# A helical minibinder at the surface of a BadF-type ATPase

The starting design was a 78-residue minibinder with three helices, modelled against a BadF/BadG/BcrA/BcrD type ATPase domain-containing protein from the Terrabacteria group.

Target sequence: MSRTGEAGPARASRPPAPVPPDATDVVLAVDGGGSKTDVVAIALDGTIVGHARGPGSNPQTRGWDLAGPILDDVRARVVGELGDRRIRTTHVYLAGLDLHDELVAATAALAHWAEDGGEPHVLDNDLFALLRAGTLSPDAAAVVCGTGINALAVRADGTTARFPAIGDVSGDWGGGAWLGNRALWHAARADDGRGPATALVDAVPAAVGLRSVREVTEAIHFGRLDQRVFNRLCPVLFDVAGAGDVVARSVVARQAEEIVLLAAVALERLGLGGSAAEPVPVVLGGGVLAARHPLLVDGVVGGLAARVPGAVPTWVTDPPVLGAGLAALESVGADDAALERYREAVRSRAFASTTTLIR

Starting binder: MTVKAIFATLFTLFQDVNDSYLELDDDFDVNDMLEHLREALEEVEKLTGEEREEVGRLMRKHYPMWLERQERLRRARR

Backbone model:
């Protein structure tokens, strides 16, 4: 599977044990994010047998002392509903599994799931679940732009291309918090004459109930406003850009360029997307992209068309647990009817909602 | 829920509330948060005295660690 030492941990990558299929078997799929954890058990015909939701379980931000017991509890609630059904495979997709050592730690943290045959056969980054929610194509890429930014590409032979995606220290540019930070940054420079005039000077303080850019910067410096205020400033940036502000538009255009670059580089590493005659889906998700602001959409679609002739922009609004379950079902040979039944079940349920940074 | 799961749920909710302030942010779903809190509190009512003491010990262990992390993050953003 892996072209580097960053393949899933050895235990997480092994195929299911060779046990004869049973019509009552289930697959278990986990999508763990920053704000919520979904676990779903799905029969091989695509019927949801059990579902539970818990708080966020990102081990990078919370540590395993918190993430582990949360994952255990949410899983246990679903497993408790299985009766005598066997788990054919478990797929686990977690935010915060970006680096090899993080995958190793996760494998160790979840090894005890083997006690009932439910150890993860796949354990990897949540972006793989997003990819599978958007497309079943074996050649594809995904870009997420939400609070942060990340991308990957996959090829039919199992080769992947991915990025560290651990913030600006690894070269990331963009995401909702970043864009909000840039909105304030430009407002501050315009306010004291170092930067071009921008409506952000008025819009940023107004959005947080303060009178001036200086009051905003001081409130952040002294801790009267939490750093997550930058997430609240991302919609302000887009609103001001939509109203015609040149400075705000330049920031949105740069975000589009970064999204296109991530997709292009990941696909180029795999030799995909270079020809319109060989189309490849580029799955686009995360709250910033899901908001579909026209300036960002136009920049991304136009930039992909120019840089990646084979790219087919593919927008996702389904919850990532859809992708986690589809991947698990496919891994055990579920047919198209089963996949479609599961898809319809997820779309008809309350867990279809997506939290976004631009709302 | 196990004692560790109850602790982890409560502390995670504590982190979320403190990181979002009491005024709600569009980035999280308050109904999910309230449901997780309700479930955890129901489980607390089932705990023995010894189990409650263990939740307390875990809270006292993790709260200073959280405070230290918050201070480091605040300094790094200067």
């Amino acid at each position: 599977m892996s072209r580097t030492g960053e393949a899933g941990p050895a235990r997480a990558s092994r195929p299911p044990a060779p046990v004869p299929p049973d019509a009552t078997d289930v697959v278990l799929a986990v999508d763990g994010g920053g704000s919520k954890t979904d676990v779903v058990a799905i029969a091989l015909d695509g019927t949801i047998v059990g579902h539970a939701r818990g708080p966020g379980s990102n081990p990078q931000t919370r540590g395993w002392d918190l993430a582990g017991p949360i994952l255990d509890d949410v899983r246990a609630r679903v497993v408790g509903e299985l009766g005598d059904r066997r788990i054919r495979t478990t797929h686990v997709y977690l935010a915060g599994l970006d680096l090899h050592d993080e995958l190793v730690a996760a494998t160790a943290a979840l090894a005890h799931w083997a006690e009932d045959g439910g150890e993860p056969h796949v354990l990897d980054n949540d972006l793989f679940a997003l990819l599978r929610a958007g497309t079943l194509s074996p050649d594809a890429a995904a870009v997420v732009c939400g609070t942060g930014i990340n991308a990957l590409a996959v090829r039919a032979d199992g080769t992947t291309a991915r990025f560290p995606a651990i913030g600006d220290v690894s070269g990331d540019w963009g995401g909702g918090a970043w864009l909000g930070n840039r909105a304030l940054w430009h407002a501050a420079r315009a306010d004291d004459g170092r930067g071009p005039a921008t409506a952000l000077v008025d819009a940023v303080p107004a959005a947080v109930g303060l009178r001036s850019v200086r009051e905003v910067t001081e409130a952040i410096h002294f801790g009267r406003l939490d750093q997550r205020v930058f997430n609240r400033l991302c919609p302000v940036l887009f609103d001001v850009a939509g109203a015609g502000d040149v400075v705000a538009r330049s920031v949105v255009a740069r975000q589009a360029e970064e999204i296109v670059l991530l997709a292009a580089v990941a696909l180029e590493r795999l030799g995909l997307g270079g020809s319109a005659a060989e189309p490849v889906p580029v799955v686009l998700g995360g709250g910033v992209l899901a908001a579909r602001h026209p300036l960002l959409v136009d920049g991304v679609v136009g930039g992909l068309a120019a840089r990646v002739p084979g790219a087919v922009p593919t927008w996702v609004t389904d919850p990532p647990v859809l992708g986690a379950g589809l991947a698990a079902l496919e891994s055990v040979g579920a047919d198209d009817a089963a996949l479609e039944r599961y898809r319809e079940a997820v779309r008809s349920r309350a867990f279809a909602s997506t939290t976004t940074l631009i709302r | 829920m196990t004692v560790k799961a109850i602790f982890a749920t409560l502390f995670t909710l504590f982190q979320d509330v403190n990181d979002s302030y009491l005024e709600l942010d569009d980035d999280f779903d308050v109904n999910d948060m309230l449901e997780h809190l309700r479930e955890a509190l129901e489980e607390v009512e089932k705990l023995t005295g010894e189990e409650r003491e263990e939740v307390g010990r875990l809270m006292r262990k993790h709260y200073p660690m959280w405070l230290e992390r918050q201070e480091r993050l605040r300094r790094a953003r200067r």

The binder's first helix lay along a target helix, covering L66, P69 and I70 and reaching R62 and D73. The loop after it approached target D226 and R228. The second helix rested on the target strand at R53 to P55, and the third touched target D65 and Q227.

All structures here were predicted, and every binding outcome reflects a computed assessment of the interface rather than an experiment. Each mutant was compared with the parent, meaning the best design up to that point.

## The first helix

The first mutant, M1->H, altered the binder's opening residue, which leaned against target D73. It was predicted to bind far worse. The model could not place this binder reliably, so there were no new contacts to explain the size of the loss.

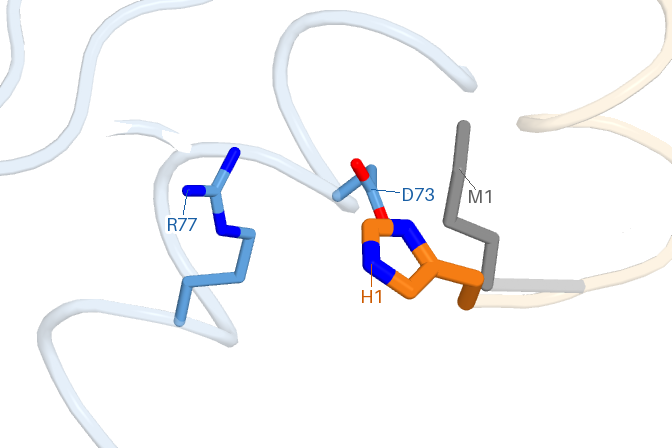
The M1->H edit near target D73 and R77, with the old side chain in gray, the new one in orange and target residues in blue. Dashes in these pictures mark polar contacts in a single prediction; a bond that most other predictions lack is treated as absent in the text.

Q15->M replaced a binder glutamine that hydrogen-bonded to target R62. The mutant was predicted to bind better and became the parent. Methionine lay against R62, and the binder shifted, bringing its S20, L24 and F28 against target R228, N231 and S35, respectively. Arginine has a hydrocarbon stem beneath its charged tip, which may suit a flexible nonpolar neighbour, although the new loop contacts could also account for the gain.

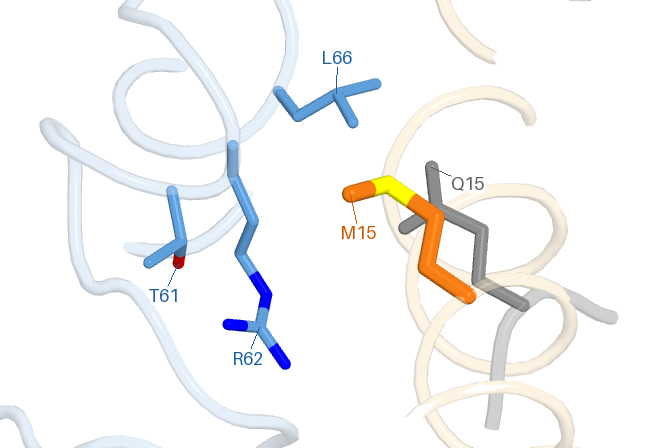
The Q15->M edit with target T61, R62 and L66.

A8->P changed a small binder residue nestled among target L66, P69 and I70. Predicted binding was far worse. Proline kept L66 and P69 but lost I70, and the pose moved: binder M1, K4 and A5 left the target helix while the third helix met target T61 and R62. Proline cannot donate a backbone hydrogen bond, so it probably distorted the first helix.

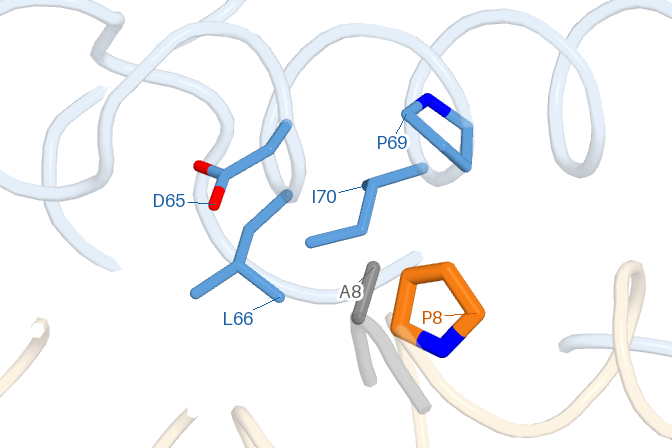
The A8->P edit with target D65, L66, P69 and I70.

## The third helix's tip and the loop

Near the binder's C-terminus, R77->Y replaced an arginine that only grazed target Q227. Predicted binding was about the same, and the parent stayed. Tyrosine found no lasting partner, though binder L24 gained contact with target C234. The arginine had apparently contributed little.

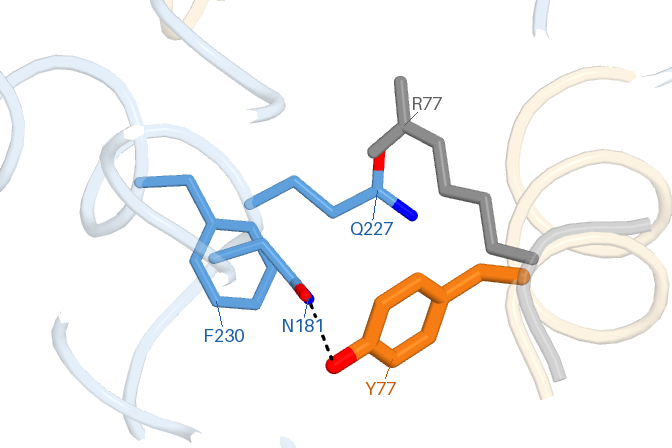
The binder's R77->Y edit with target N181, Q227 and F230.

F28->N edited a binder loop residue that rested against target S35 and hydrogen-bonded to it through the backbone. This edit was expected to hurt. In a shifted pose, the asparagine touched target S353 instead, and binder L24 lost target N231. Binder E23 reached target T147 and binder D29 bonded to target S35, but these seemingly did not make up for removing a ring that may have helped seat the loop.

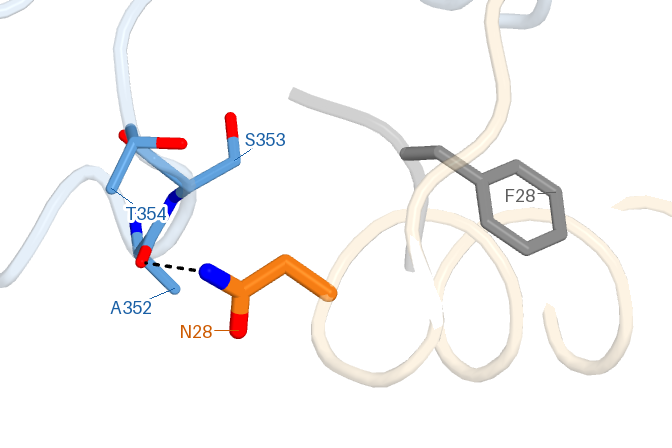
The F28->N edit with target A352, S353 and T354, the old binder laid onto the new pose.

S20->P removed a binder serine that touched target Q227 and R228 and made hydrogen bonds with Q227 and N231. The mutant was predicted to bind far better and took over as parent. Proline sat against target D226. Elsewhere, backbone hydrogen bonds appeared from binder T12 to target R62 and from binder D16 and D19 to target R228, while binder L24 lost target N231. Proline restricts backbone rotation, and here it plausibly held the loop in a shape that suited those arginines. Unlike position 8, this site had no helix to interrupt.

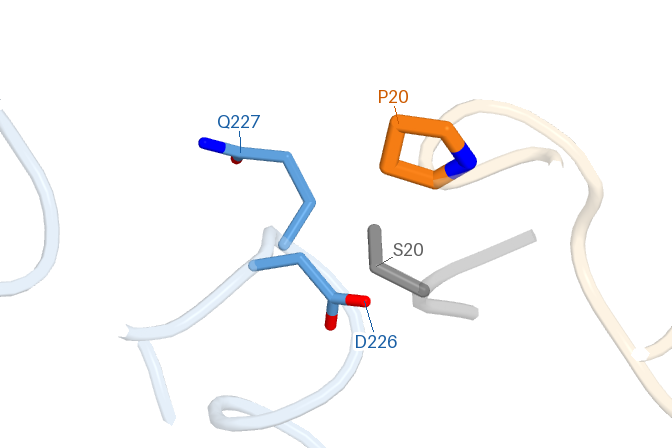
The S20->P edit with target D226 and Q227, the old binder laid onto the new pose.

## Around the target's arginines

E39->L, in the binder's second helix, replaced a glutamate that formed a salt bridge with target R77. Predicted binding hardly changed, and the edit was not kept. Leucine made no persistent target contact. The bridge was evidently dispensable, perhaps because water competes well for such charges.

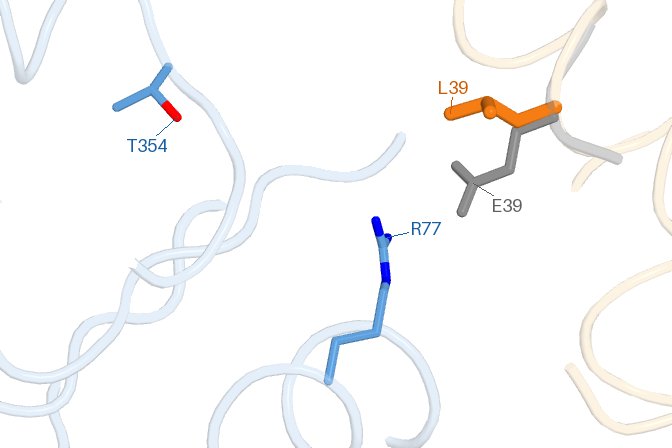
The E39->L edit with target R77 and T354.

D16->W replaced a binder aspartate that formed a salt bridge with target R62 and a backbone hydrogen bond with target R228. The mutant was predicted to bind far worse. Tryptophan kept the backbone bond but could not supply the charge. Binder T12 also lost R62 and binder A8 lost target P69, although binder H62 gained target L66. A short acid probably suited this spot between two arginines, but lost charge and added bulk could not be separated as causes.

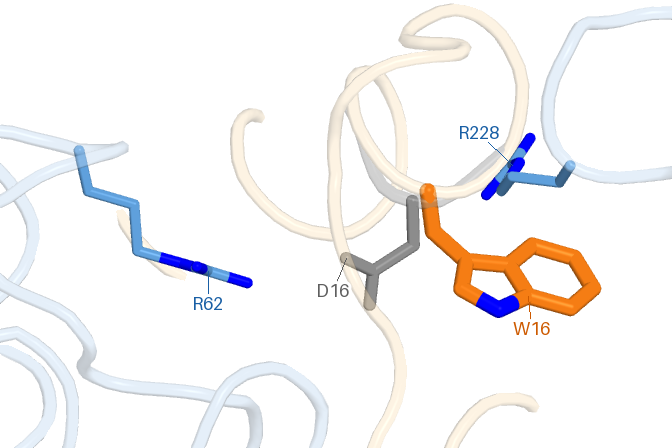
The D16->W edit with target R62 and R228.

L24->M changed a binder loop residue that lay against target R228 and bonded to target T147 through the backbone. It was expected neither to help nor to hurt, so leucine stayed. Methionine reproduced both contacts, suggesting that either nonpolar side chain could serve.

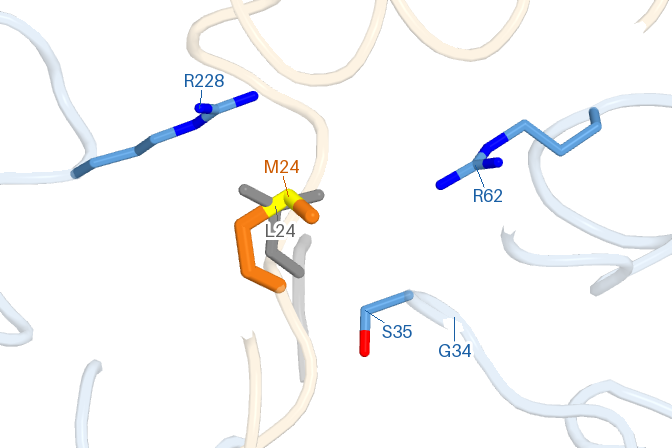
The L24->M edit with target G34, S35, R62 and R228.

## The strand face and the flanks

H36->F/P64->E combined two binder edits. H36, in the second helix, touched target G54 and P55, while P64, in the third, had no regular target partner. The mutant was predicted to bind better, and both edits passed into the parent. Phenylalanine extended the contact to target K36 and R53, while E64 stayed clear of the target. Binder D27 gained a backbone hydrogen bond to target K36, and binder D25 lost a hydrogen bond to target S35. The nonpolar ring may have covered the strand better, or removing proline may have steadied the third helix. Neither edit was tested alone, so neither could take the credit.

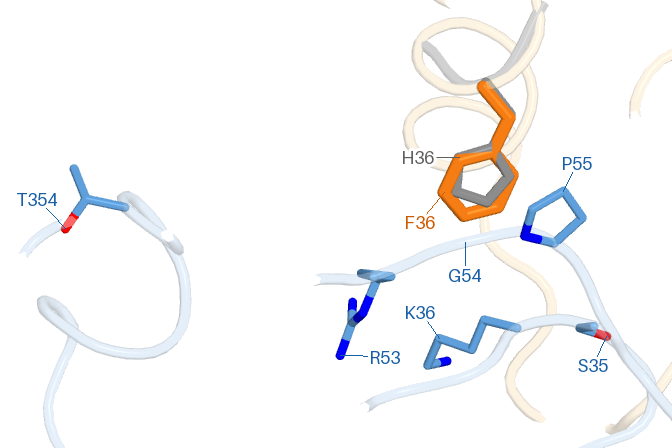
The H36->F edit with target S35, K36, R53, G54, P55 and T354.

R77->I revisited the binder arginine that by now touched and hydrogen-bonded to target Q227. Predicted binding stayed level, and the parent was retained. Isoleucine had no stable contact. As with tyrosine, this implied that the position mattered little.

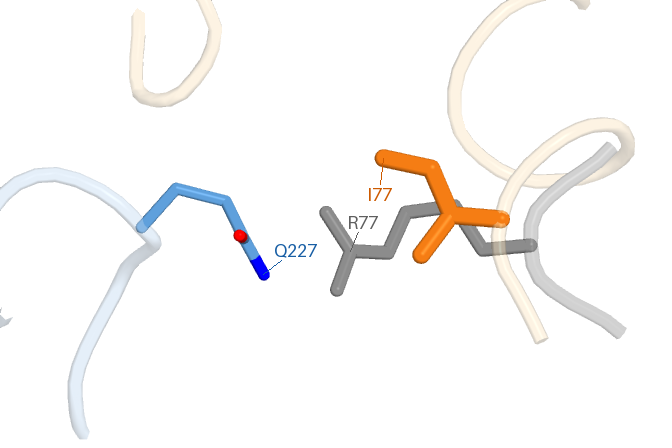
The binder's R77->I edit with target Q227.

A5->K lengthened a residue in the binder's first helix that rested against target D73. The edit was expected to hurt. Lysine kept that contact and added a salt bridge to D73, but also brought its positive charge near target R77. Repulsion, together with the cost of ordering a long side chain, may have outweighed the new pairing.

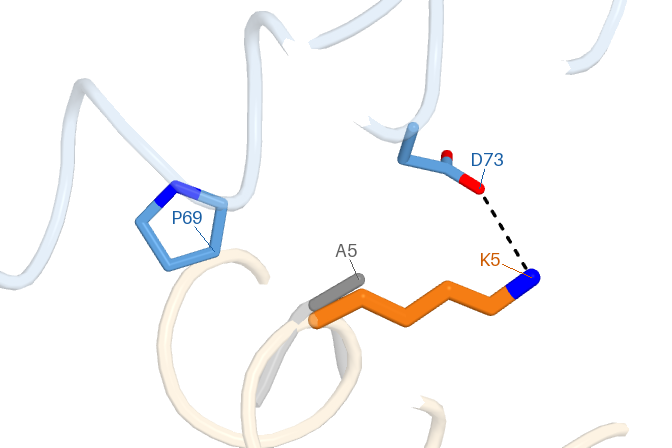
The A5->K edit with target P69 and D73.

H62->Y altered a residue in the binder's third helix that touched target D65. The mutant was predicted to bind about as well as the parent and was set aside. Tyrosine added a hydrogen bond to D65, while binder D25 lost contact with target S35. The new bond may simply have replaced one with water.

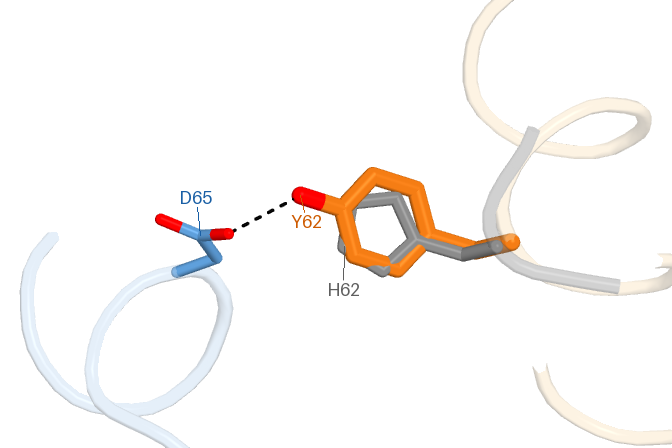
The binder's H62->Y edit with target D65.

L22->I changed a binder loop residue lying against target T61. It made no real difference to predicted binding and was not adopted. Isoleucine still touched T61 and added a backbone hydrogen bond to target R228. The two similarly sized nonpolar residues seemed interchangeable here.

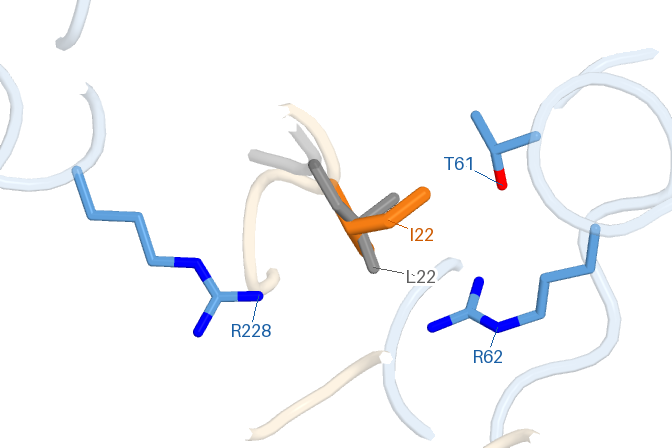
The L22->I edit with target T61, R62 and R228.

## What this surface asks of a binder

The best design carried Q15->M/S20->P/H36->F/P64->E. It had a confidently modelled interface and was predicted to bind far better than the start.

Final binder: MTVKAIFATLFTLFMDVNDPYLELDDDFDVNDMLEFLREALEEVEKLTGEEREEVGRLMRKHYEMWLERQERLRRARR

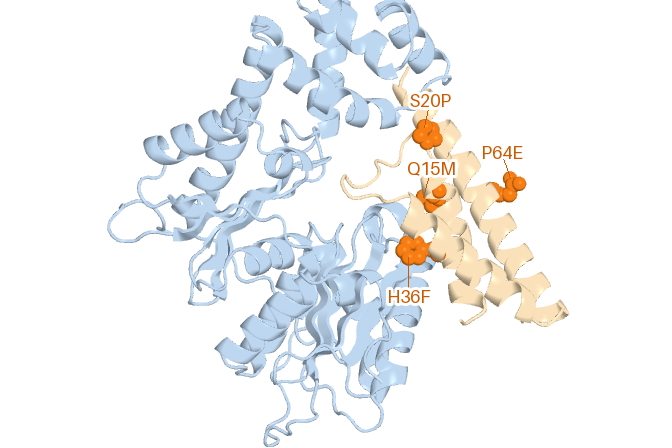
The final complex, with the target in pale blue, the binder in pale orange and side chains that differ from the start as orange spheres.

The predictions favored an unbroken first helix over target L66, P69 and I70, with alanine at binder positions 5 and 8 and methionine retained at 1. Beside target R62, they favored nonpolar methionine at 15 and a short acid at 16. In the binder loop, they favored proline at 20 against target D226 and phenylalanine at 28 against target S35, and accepted similar nonpolar residues at 22 and 24. Phenylalanine at 36 over the target strand was favored only in company with glutamate at 64. Binder positions 39, 62 and 77 tolerated the changes tried.

The models argued against histidine at binder position 1, proline within the first helix, a bulky neutral residue at 16, a small polar one at 28, and positive charge at 5, where pairing with target D73 also meant approaching target R77.